# Designing a minibinder against a tautomerase family protein

The target is a tautomerase family protein from Aestuariivirga sp.

Target sequence: MAASNPAIKCLYAILKGEPHMPIIRVEMFKGRTAEQKKKIARELIDGFIRGAGGGKPESFNIVFVDVDKQDWATGYDMMNEKYPDK

Starting binder: VEEDDLDAIKIDNDVSDVQKPILPNGGPQFRLKIHFNNGPGVPIYKWAVYIPMDDLSPEQQKNVAKEIAKVVFAIIEDAKKEDKEKKKKKKKKK

Computed backbone of the complex, before any changes:
Amino acid sequence: MAASNPAIKCLYAILKGEPHMPIIRVEMFKGRTAEQKKKIARELIDGFIRGAGGGKPESFNIVFVDVDKQDWATGYDMMNEKYPDK
Amino acid sequence: VEEDDLDAIKIDNDVSDVQKPILPNGGPQFRLKIHFNNGPGVPIYKWAVYIPMDDLSPEQQKNVAKEIAKVVFAIIEDAKKEDKEKKKKKKKKK
Repeated sequence: MAASNPAIKCLYAILKGEPHMPIIRVEMFKGRTAEQKKKIARELIDGFIRGAGGGKPESFNIVFVDVDKQDWATGYDMMNEKYPDK
Repeated sequence: VEEDDLDAIKIDNDVSDVQKPILPNGGPQFRLKIHFNNGPGVPIYKWAVYIPMDDLSPEQQKNVAKEIAKVVFAIIEDAKKEDKEKKKKKKKKK
């Protein structure tokens, strides 16, 4: 009974000092609005559930990291120089 | 999204999550990093999506990667469309 309750599972993790539930991390160039990110989060959750064959949407954590191009390098290339915003 | 388009996506089985800086939730986890290029000549939409795979079978991991790639391709295409609409609005304001 209680062991299958998501809130109880989360409480167990906190009480044991274990990390919180896994998160999906998205690193992308700046430019998406909060509404666009909300849709992206929903679509990522739905895609994961379709691929995994199940899952509870409320158990997902989606973290967005907006990155300026000047803070993103690939090899020796800076993205603000290779792909300027102009 | 065609199957060939999915093959063009680099899927790194990036186990660096075991050797990585601690994420805010801190747990050790196998994460699949999916690096999306926008295709030849369209690199302005660069993404990295890190997906926790610890509790998934290899077959489930493969299926999740496919579904997530479809989602990200669709989102990138929508973003290209929205960026074109923004350029139209800026041109009209002049």

None of these binders has been made or tested; all structures and effects on binding are computed predictions.

Candidate 1. The binder edits are V to I at position 71, I to M at 75, A to V at 79 and K to W at 86. V71 touches target E43 and L44, I75 touches target I40, and the others have no lasting partner. The predicted annotation is affinity-reducing, so the starting design remains the baseline. I71 and M75 keep those partners, but binder E67 loses target G51 and binder I68 loses target F48. The reshaped side chains may unseat their helix.

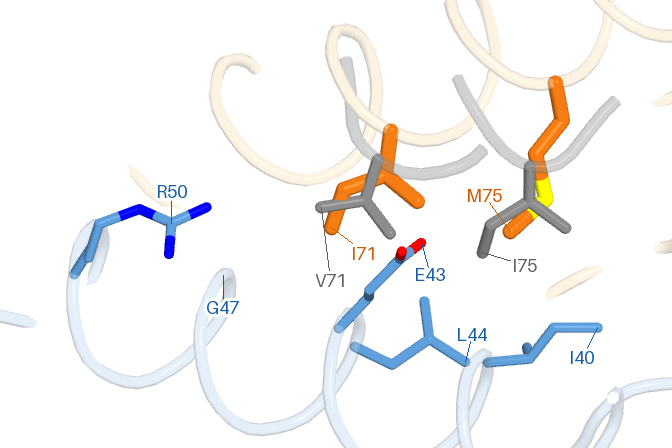
V to I at position 71 and I to M at 75 (old gray, new orange), with target I40, E43 and L44 (blue). Only one of the repeated predictions is pictured each time, with dashes for its possible hydrogen bonds; the discussion ignores those that don't recur across predictions.

Candidate 2. The edits are Y to A at position 45, N to Y at 63, I to F at 68 and V to L at 71. Y45 has no regular contact; N63 meets target G51, I68 target L44, G47 and F48, and V71 target E43 and L44. From what the model says, this set likely diminishes binding greatly, and it is dropped. No reliable placement emerges. Perhaps the new rings cannot fit against the target helix, whose glycines allow a close approach.

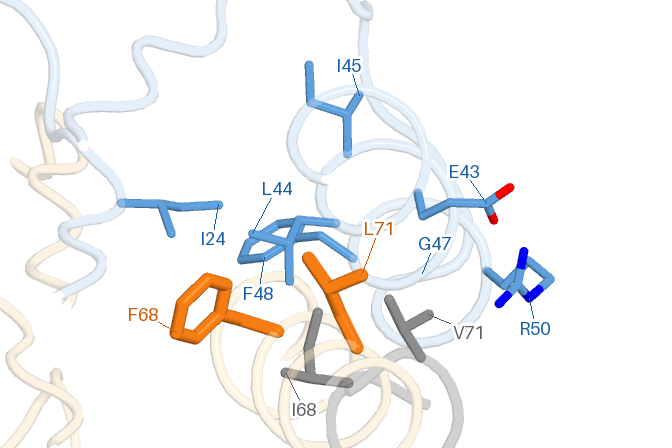
V to L at position 71 and I to F at 68, overlaid on the baseline pose beside target L44, G47 and F48.

Candidate 3. The edits are P to W at position 43, K to M at 46 and N to L at 63. P43 has no lasting partner, K46 touches target F29 and W72 and hydrogen-bonds to target T74, and N63 meets target G51. Swapped into the baseline, these edits are predicted to impair binding severely and are discarded. The complex is too uncertain for contacts to explain why.

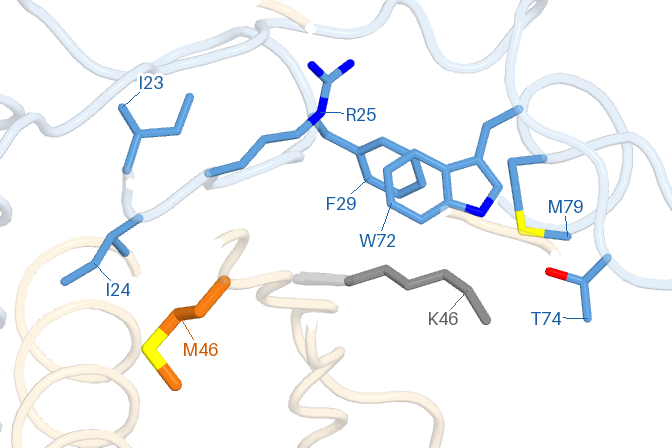
K to M at position 46, overlaid on the baseline pose beside target F29, W72 and T74.

Candidate 4. The edits are V to T at position 18, K to P at 46 and A to F at 79. Only K46 engages the target, at F29, W72 and T74. The predicted annotation is affinity-enhancing, and this becomes the baseline. P46 retains target F29, while F79 reaches target R32, Q36 and I40. Contacts also form elsewhere with target Y83, I24 and E43. The phenyl ring may bury more surface and proline may stiffen its loop, though neither effect is isolated.

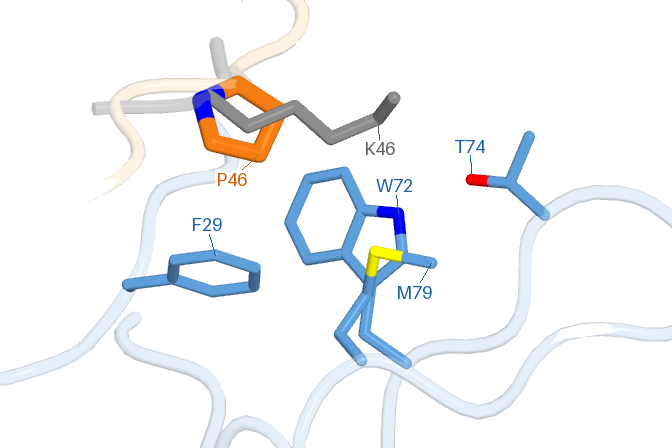
K to P at position 46, with target F29, W72 and T74.

Candidate 5. The edits are P to L at position 40, Y to Q at 45 and N to Q at 63. P40 grazes target Y83, Y45 grazes target R32, and N63 rests on target G51. From what the model says, binding is likely unchanged, so the baseline stays. Q63 keeps its partner and Q45 gains target F29, but lost contacts with target Y83 and I24 may cancel the gain.

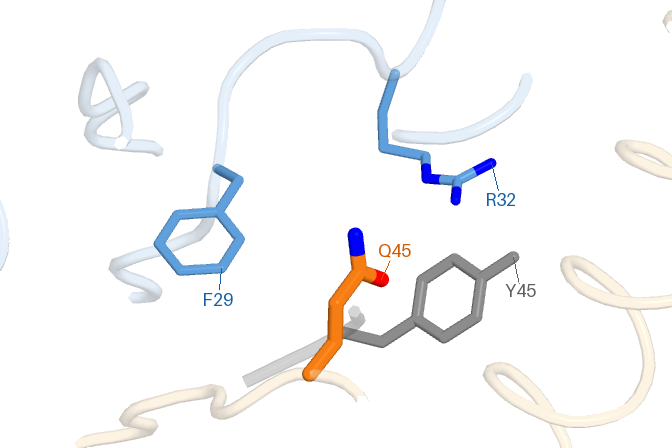
Y to Q at position 45, with target F29 and R32.

Candidate 6. The edits are K to M at position 20, W to R at 47 and Y to D at 50. K20 has no regular contact, W47 lies against target V26 and I40, and Y50 touches and hydrogen-bonds to target R25 and E27. Swapped into the baseline, the set impairs predicted binding and is dropped. The binder sits differently, with no edited residue holding the target. Replacing two aromatics with charges probably disrupts the strand's packing and pairing.

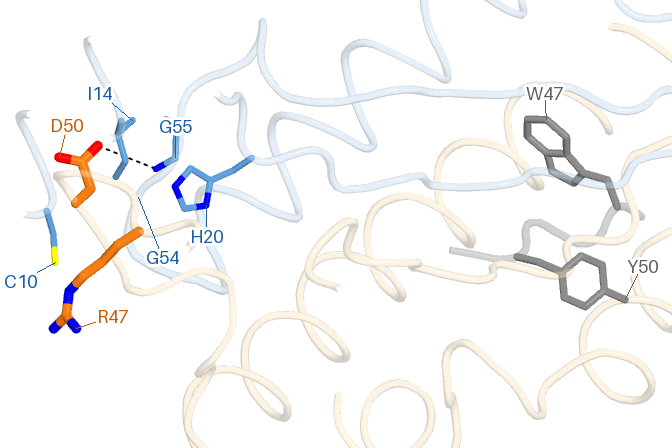
Y to D at position 50 and W to R at 47, with the old binder overlaid on the new pose, near target C10, I14 and H20.

Candidate 7. The edits are P to F at position 40, Q to V at 60, and V to I at both 64 and 71. P40 brushes target Y83, and Q60 hydrogen-bonds to the backbone of target A52. V64 meets target F48, G51 and A52, and V71 target E43 and L44. The predicted annotation is affinity-reducing, so the baseline holds. V60 cannot make the hydrogen bond. Both isoleucines keep their partners, but the binder shifts, losing packing against target I23, I24 and V26. Extra helix bulk may displace the strand.

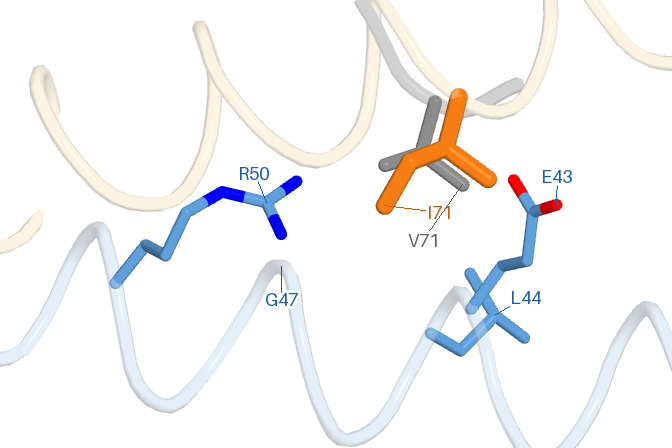
V to I at position 71, with target E43 and L44.

Candidate 8. The edits are D to Q at position 17, N to F at 37 and V to I at 49. Only V49 contacts the target, at V26. From what the model says, they likely have no effect on binding, and none is kept. I49 still meets target V26, and binder P46 gains target W72. There seems to be room for the extra carbon.

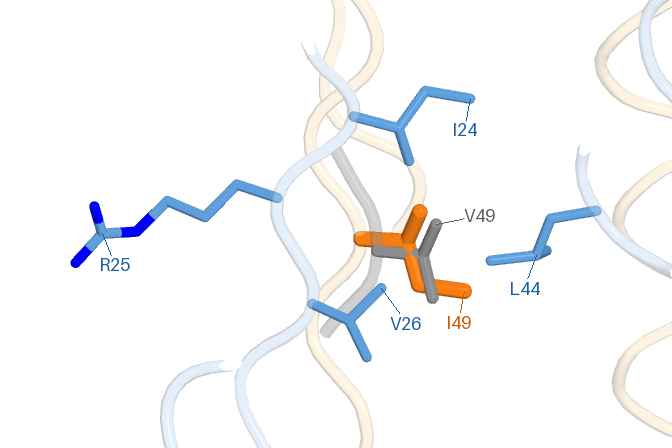
V to I at position 49, with target I24, V26 and L44.

Candidate 9. The edits are W to L at position 47, A to I at 48 and P to E at 52. W47 touches target V26 and I40, A48 pairs backbones with target E27, and P52 touches target P22 and I23. Swapped in, these edits boost predicted binding and form the new baseline. The binder shifts, trading some contacts: L47 meets target M28, I48 adds target W72, and E52 pairs backbones with target I23. Proline lacks a backbone NH, so replacing it plausibly extends strand pairing, although all three edits may contribute.

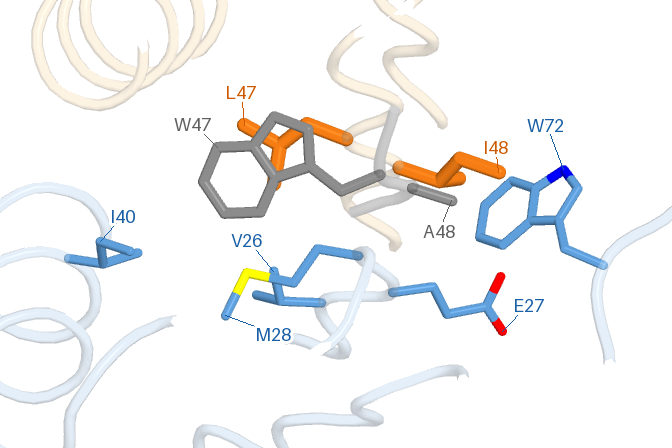
A to I at position 48 and W to L at 47, with target E27, M28 and W72.

Candidate 10. The edits are V to Y at position 42, L to R at 56, I to V at 68 and E to F at 82. V42 grazes target Y83, L56 touches target F48, I68 touches target L44 and F48, and E82 bonds with target R32 and Q36. The predicted annotation is affinity-neutral, leaving the baseline unchanged. V68 keeps only target F48, and F82 only target Q36. A hydrogen bond from R56 to target H20 may help offset the losses.

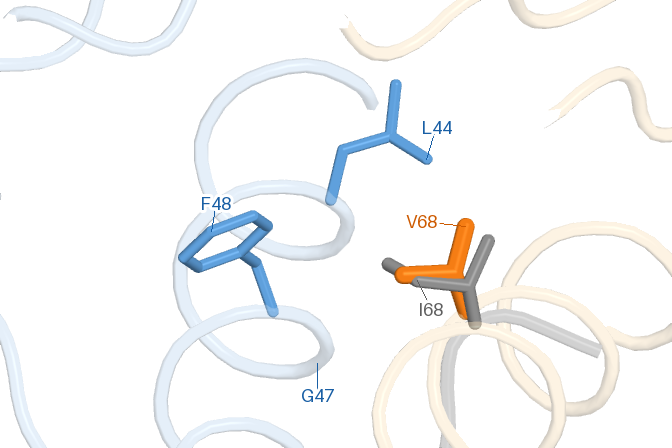
I to V at position 68, with target L44, G47 and F48.

Candidate 11. The edits are H to T at position 35, Y to I at 50 and M to D at 53. H35 has no lasting partner, Y50 touches target R25 and E27, and M53 touches target H20, P22 and F48. From what the model says, binding likely stays level, and the baseline stands. I50 retains target R25, including the backbone bond, but loses target E27. D53 hydrogen-bonds to target H20, perhaps an even trade.

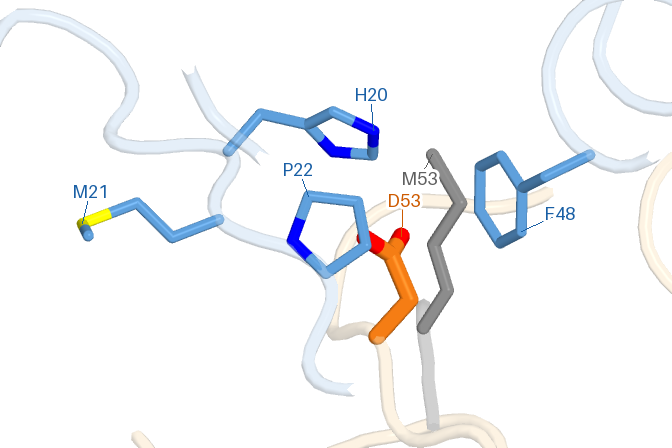
M to D at position 53, with target H20, P22 and F48.

Candidate 12. The edits are Q to N at position 60, E to D at 67 and V to E at 71. Q60 hydrogen-bonds to target A52, E67 forms a salt bridge with target R50, and V71 touches target E43 and L44. Swapped into the baseline, the set impairs modelled binding and is dropped. The shorter N60 and D67 lose those bonds, although D67 gains one to target G51. E71 takes over the bridge but loses target L44 and sits near target E43, where like charges probably repel.

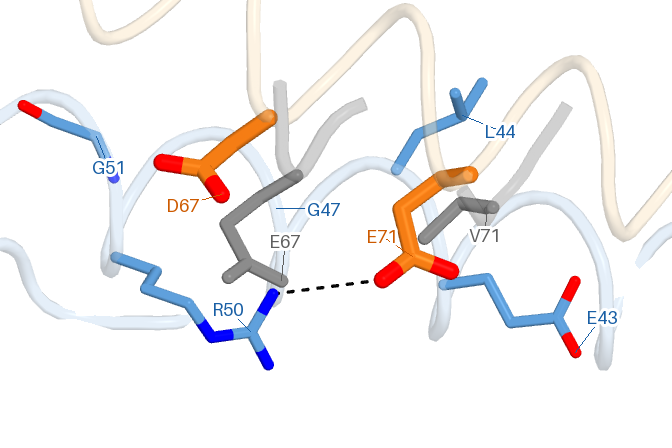
E to D at position 67 and V to E at 71, with target E43, R50 and G51.

Candidate 13. The edits are V to G at position 42, Y to I at 50 and M to D at 53. V42 brushes target Y83, Y50 meets target R25 and E27, and M53 meets target H20, P22 and F48. The predicted annotation is affinity-neutral, and nothing carries forward. I50 holds target R25 and D53 holds target P22 and F48, suggesting that smaller residues suffice here.

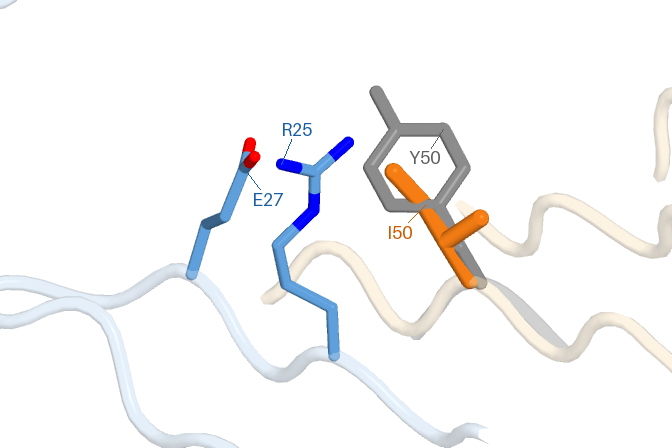
Y to I at position 50, with target R25 and E27.

Candidate 14. The edits are M to E at position 53, F to Q at 79 and E to Q at 82. M53 touches target H20, P22 and F48, F79 touches target M28, R32 and I40, and E82 bonds with target R32 and Q36. From what the model says, binding likely diminishes, so the baseline stays. E53 keeps only target F48. The glutamines make hydrogen bonds, but the ring's packing and salt bridges to target R32 and K39 disappear, probably a poor exchange.

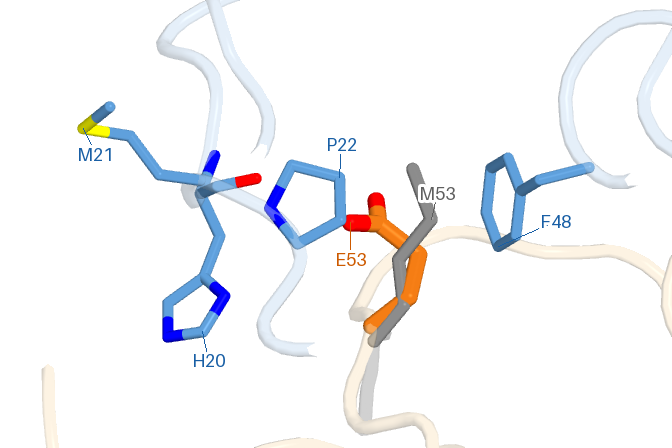
M to E at position 53, with target H20, P22 and F48.

Candidate 15. The edits are V to T at position 42, P to G at 46, E to Q at 52 and D to E at 55. V42 grazes target Y83, P46 touches target F29 and W72, E52 pairs with target I23, and D55 hydrogen-bonds to target H20. Swapped into the baseline, they do not alter predicted binding and are set aside. Several contacts loosen, perhaps offset by a new backbone bond between binder Y45 and target F29. Q52 preserves its pairing, which apparently needs no charge.

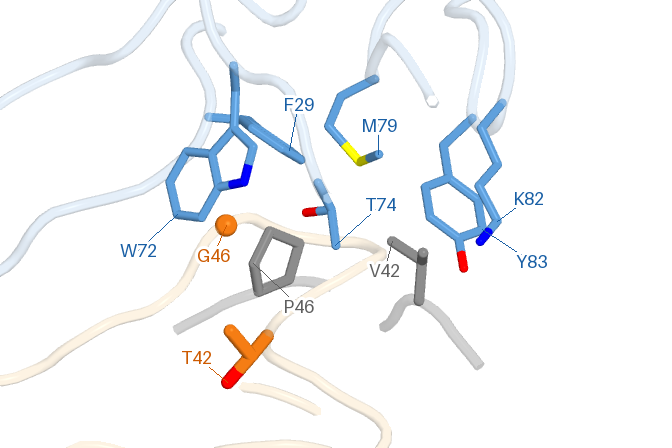
P to G at position 46 and V to T at 42, with target F29, W72 and Y83.

Candidate 16. The edits are Y to Q at position 50, E to F at 52 and D to W at 83. Y50 covers target R25 and E27, E52 pairs with target I23, and D83 forms a salt bridge with target R32. The predicted annotation is affinity-reducing, and the baseline holds. Backbone pairing survives and F52 leans on target I23, but Q50 loses its packing and W83 finds no partner. Those losses probably outweigh the gain.

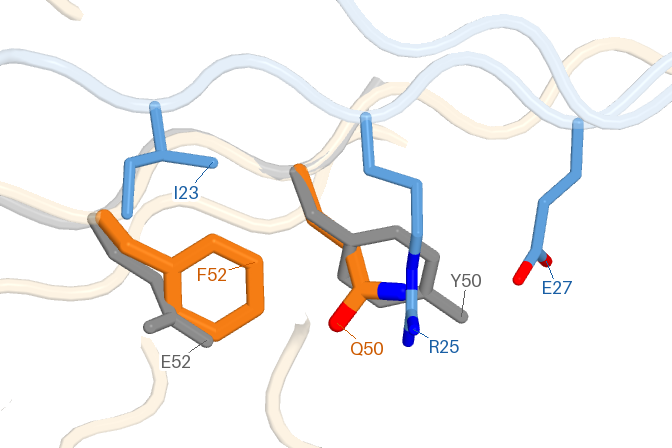
Y to Q at position 50 and E to F at 52, with target I23, R25 and E27.

Candidate 17. The edits are V to N at position 1, G to T at 41, Y to I at 50 and M to D at 53. V1 and G41 lack regular contacts; Y50 meets target R25 and E27, and M53 target H20, P22 and F48. From what the model says, the set likely enhances binding, and it becomes the baseline. I50 keeps target R25, D53 keeps its partners and hydrogen-bonds to target H20, and T41 brushes target Y83. Candidates 11 and 13 share I50 and D53 without benefit, so N1 or T41 may matter, but the contacts do not show how.

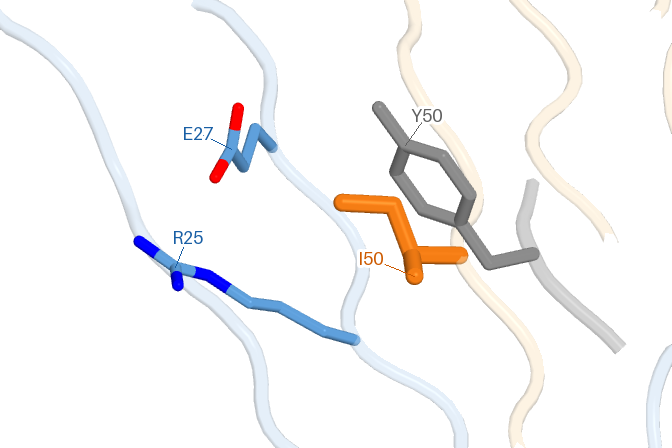
Y to I at position 50, with target R25 and E27.

Candidate 18. The edits are D to Q at position 55, V to Y at 64 and V to N at 71. D55 touches target H20, V64 target F48, G51 and A52, and V71 target E43 and L44. Swapped into the baseline, they sharply impair predicted binding and are discarded. The binder shifts and Q55 disengages. Y64 hydrogen-bonds to the backbone of target L44, and N71 to target E43. Tyrosine may wedge the helices apart, while asparagine gives up nonpolar packing.

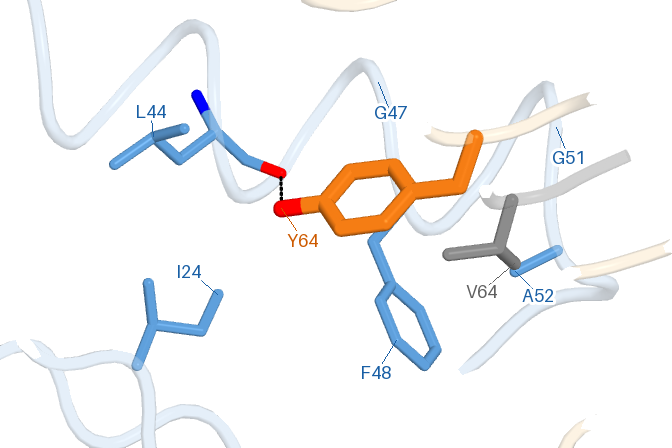
V to Y at position 64, with target L44, G47, F48 and G51.

The best design is candidate 17, which also carries the edits of candidates 4 and 9 and is predicted to bind far better than the starting design.

Final binder: NEEDDLDAIKIDNDVSDTQKPILPNGGPQFRLKIHFNNGPTVPIYPLIVIIEDDDLSPEQQKNVAKEIAKVVFAIIEDFKKEDKEKKKKKKKKK

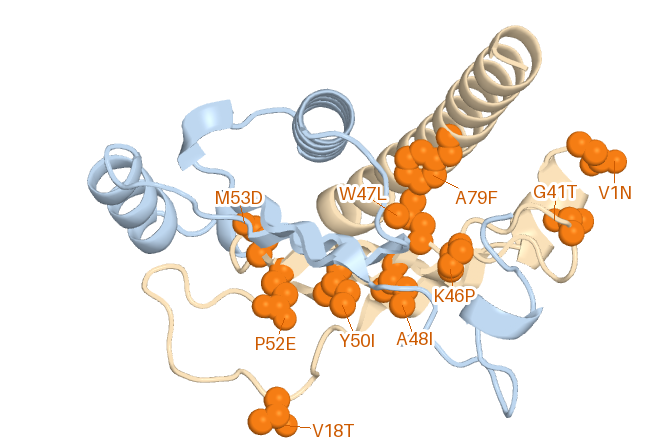
The final complex, with the target pale blue, the binder pale orange and side chains changed from the start as orange spheres.

The predictions favor a binder strand whose positions 48, 50 and 52 pair with target E27, R25 and I23. Position 52 appears to want a free backbone NH. Nonpolar residues at 47, 48, 50 and 51 suit target M28, W72, R25 and I24 respectively, while 53 accepts methionine or aspartate.

Along the binder helix, they favor compact aliphatic residues at 64, 68, 71 and 75, facing the target helix from I40 to A52, and phenylalanine at 79 against target M28, R32 and I40. Polar residues line the rim: binder Q60 reaches target A52, while acids at 67, 78, and 82 and 83 meet target R50, K39 and R32 respectively.

Because the edits come in groups, the cautions are inferences. The predictions disfavor aromatic bulk at binder 64 or 68, replacing valine at 71, charging 47 and 50 together, and stripping away the ring and acids around target R32.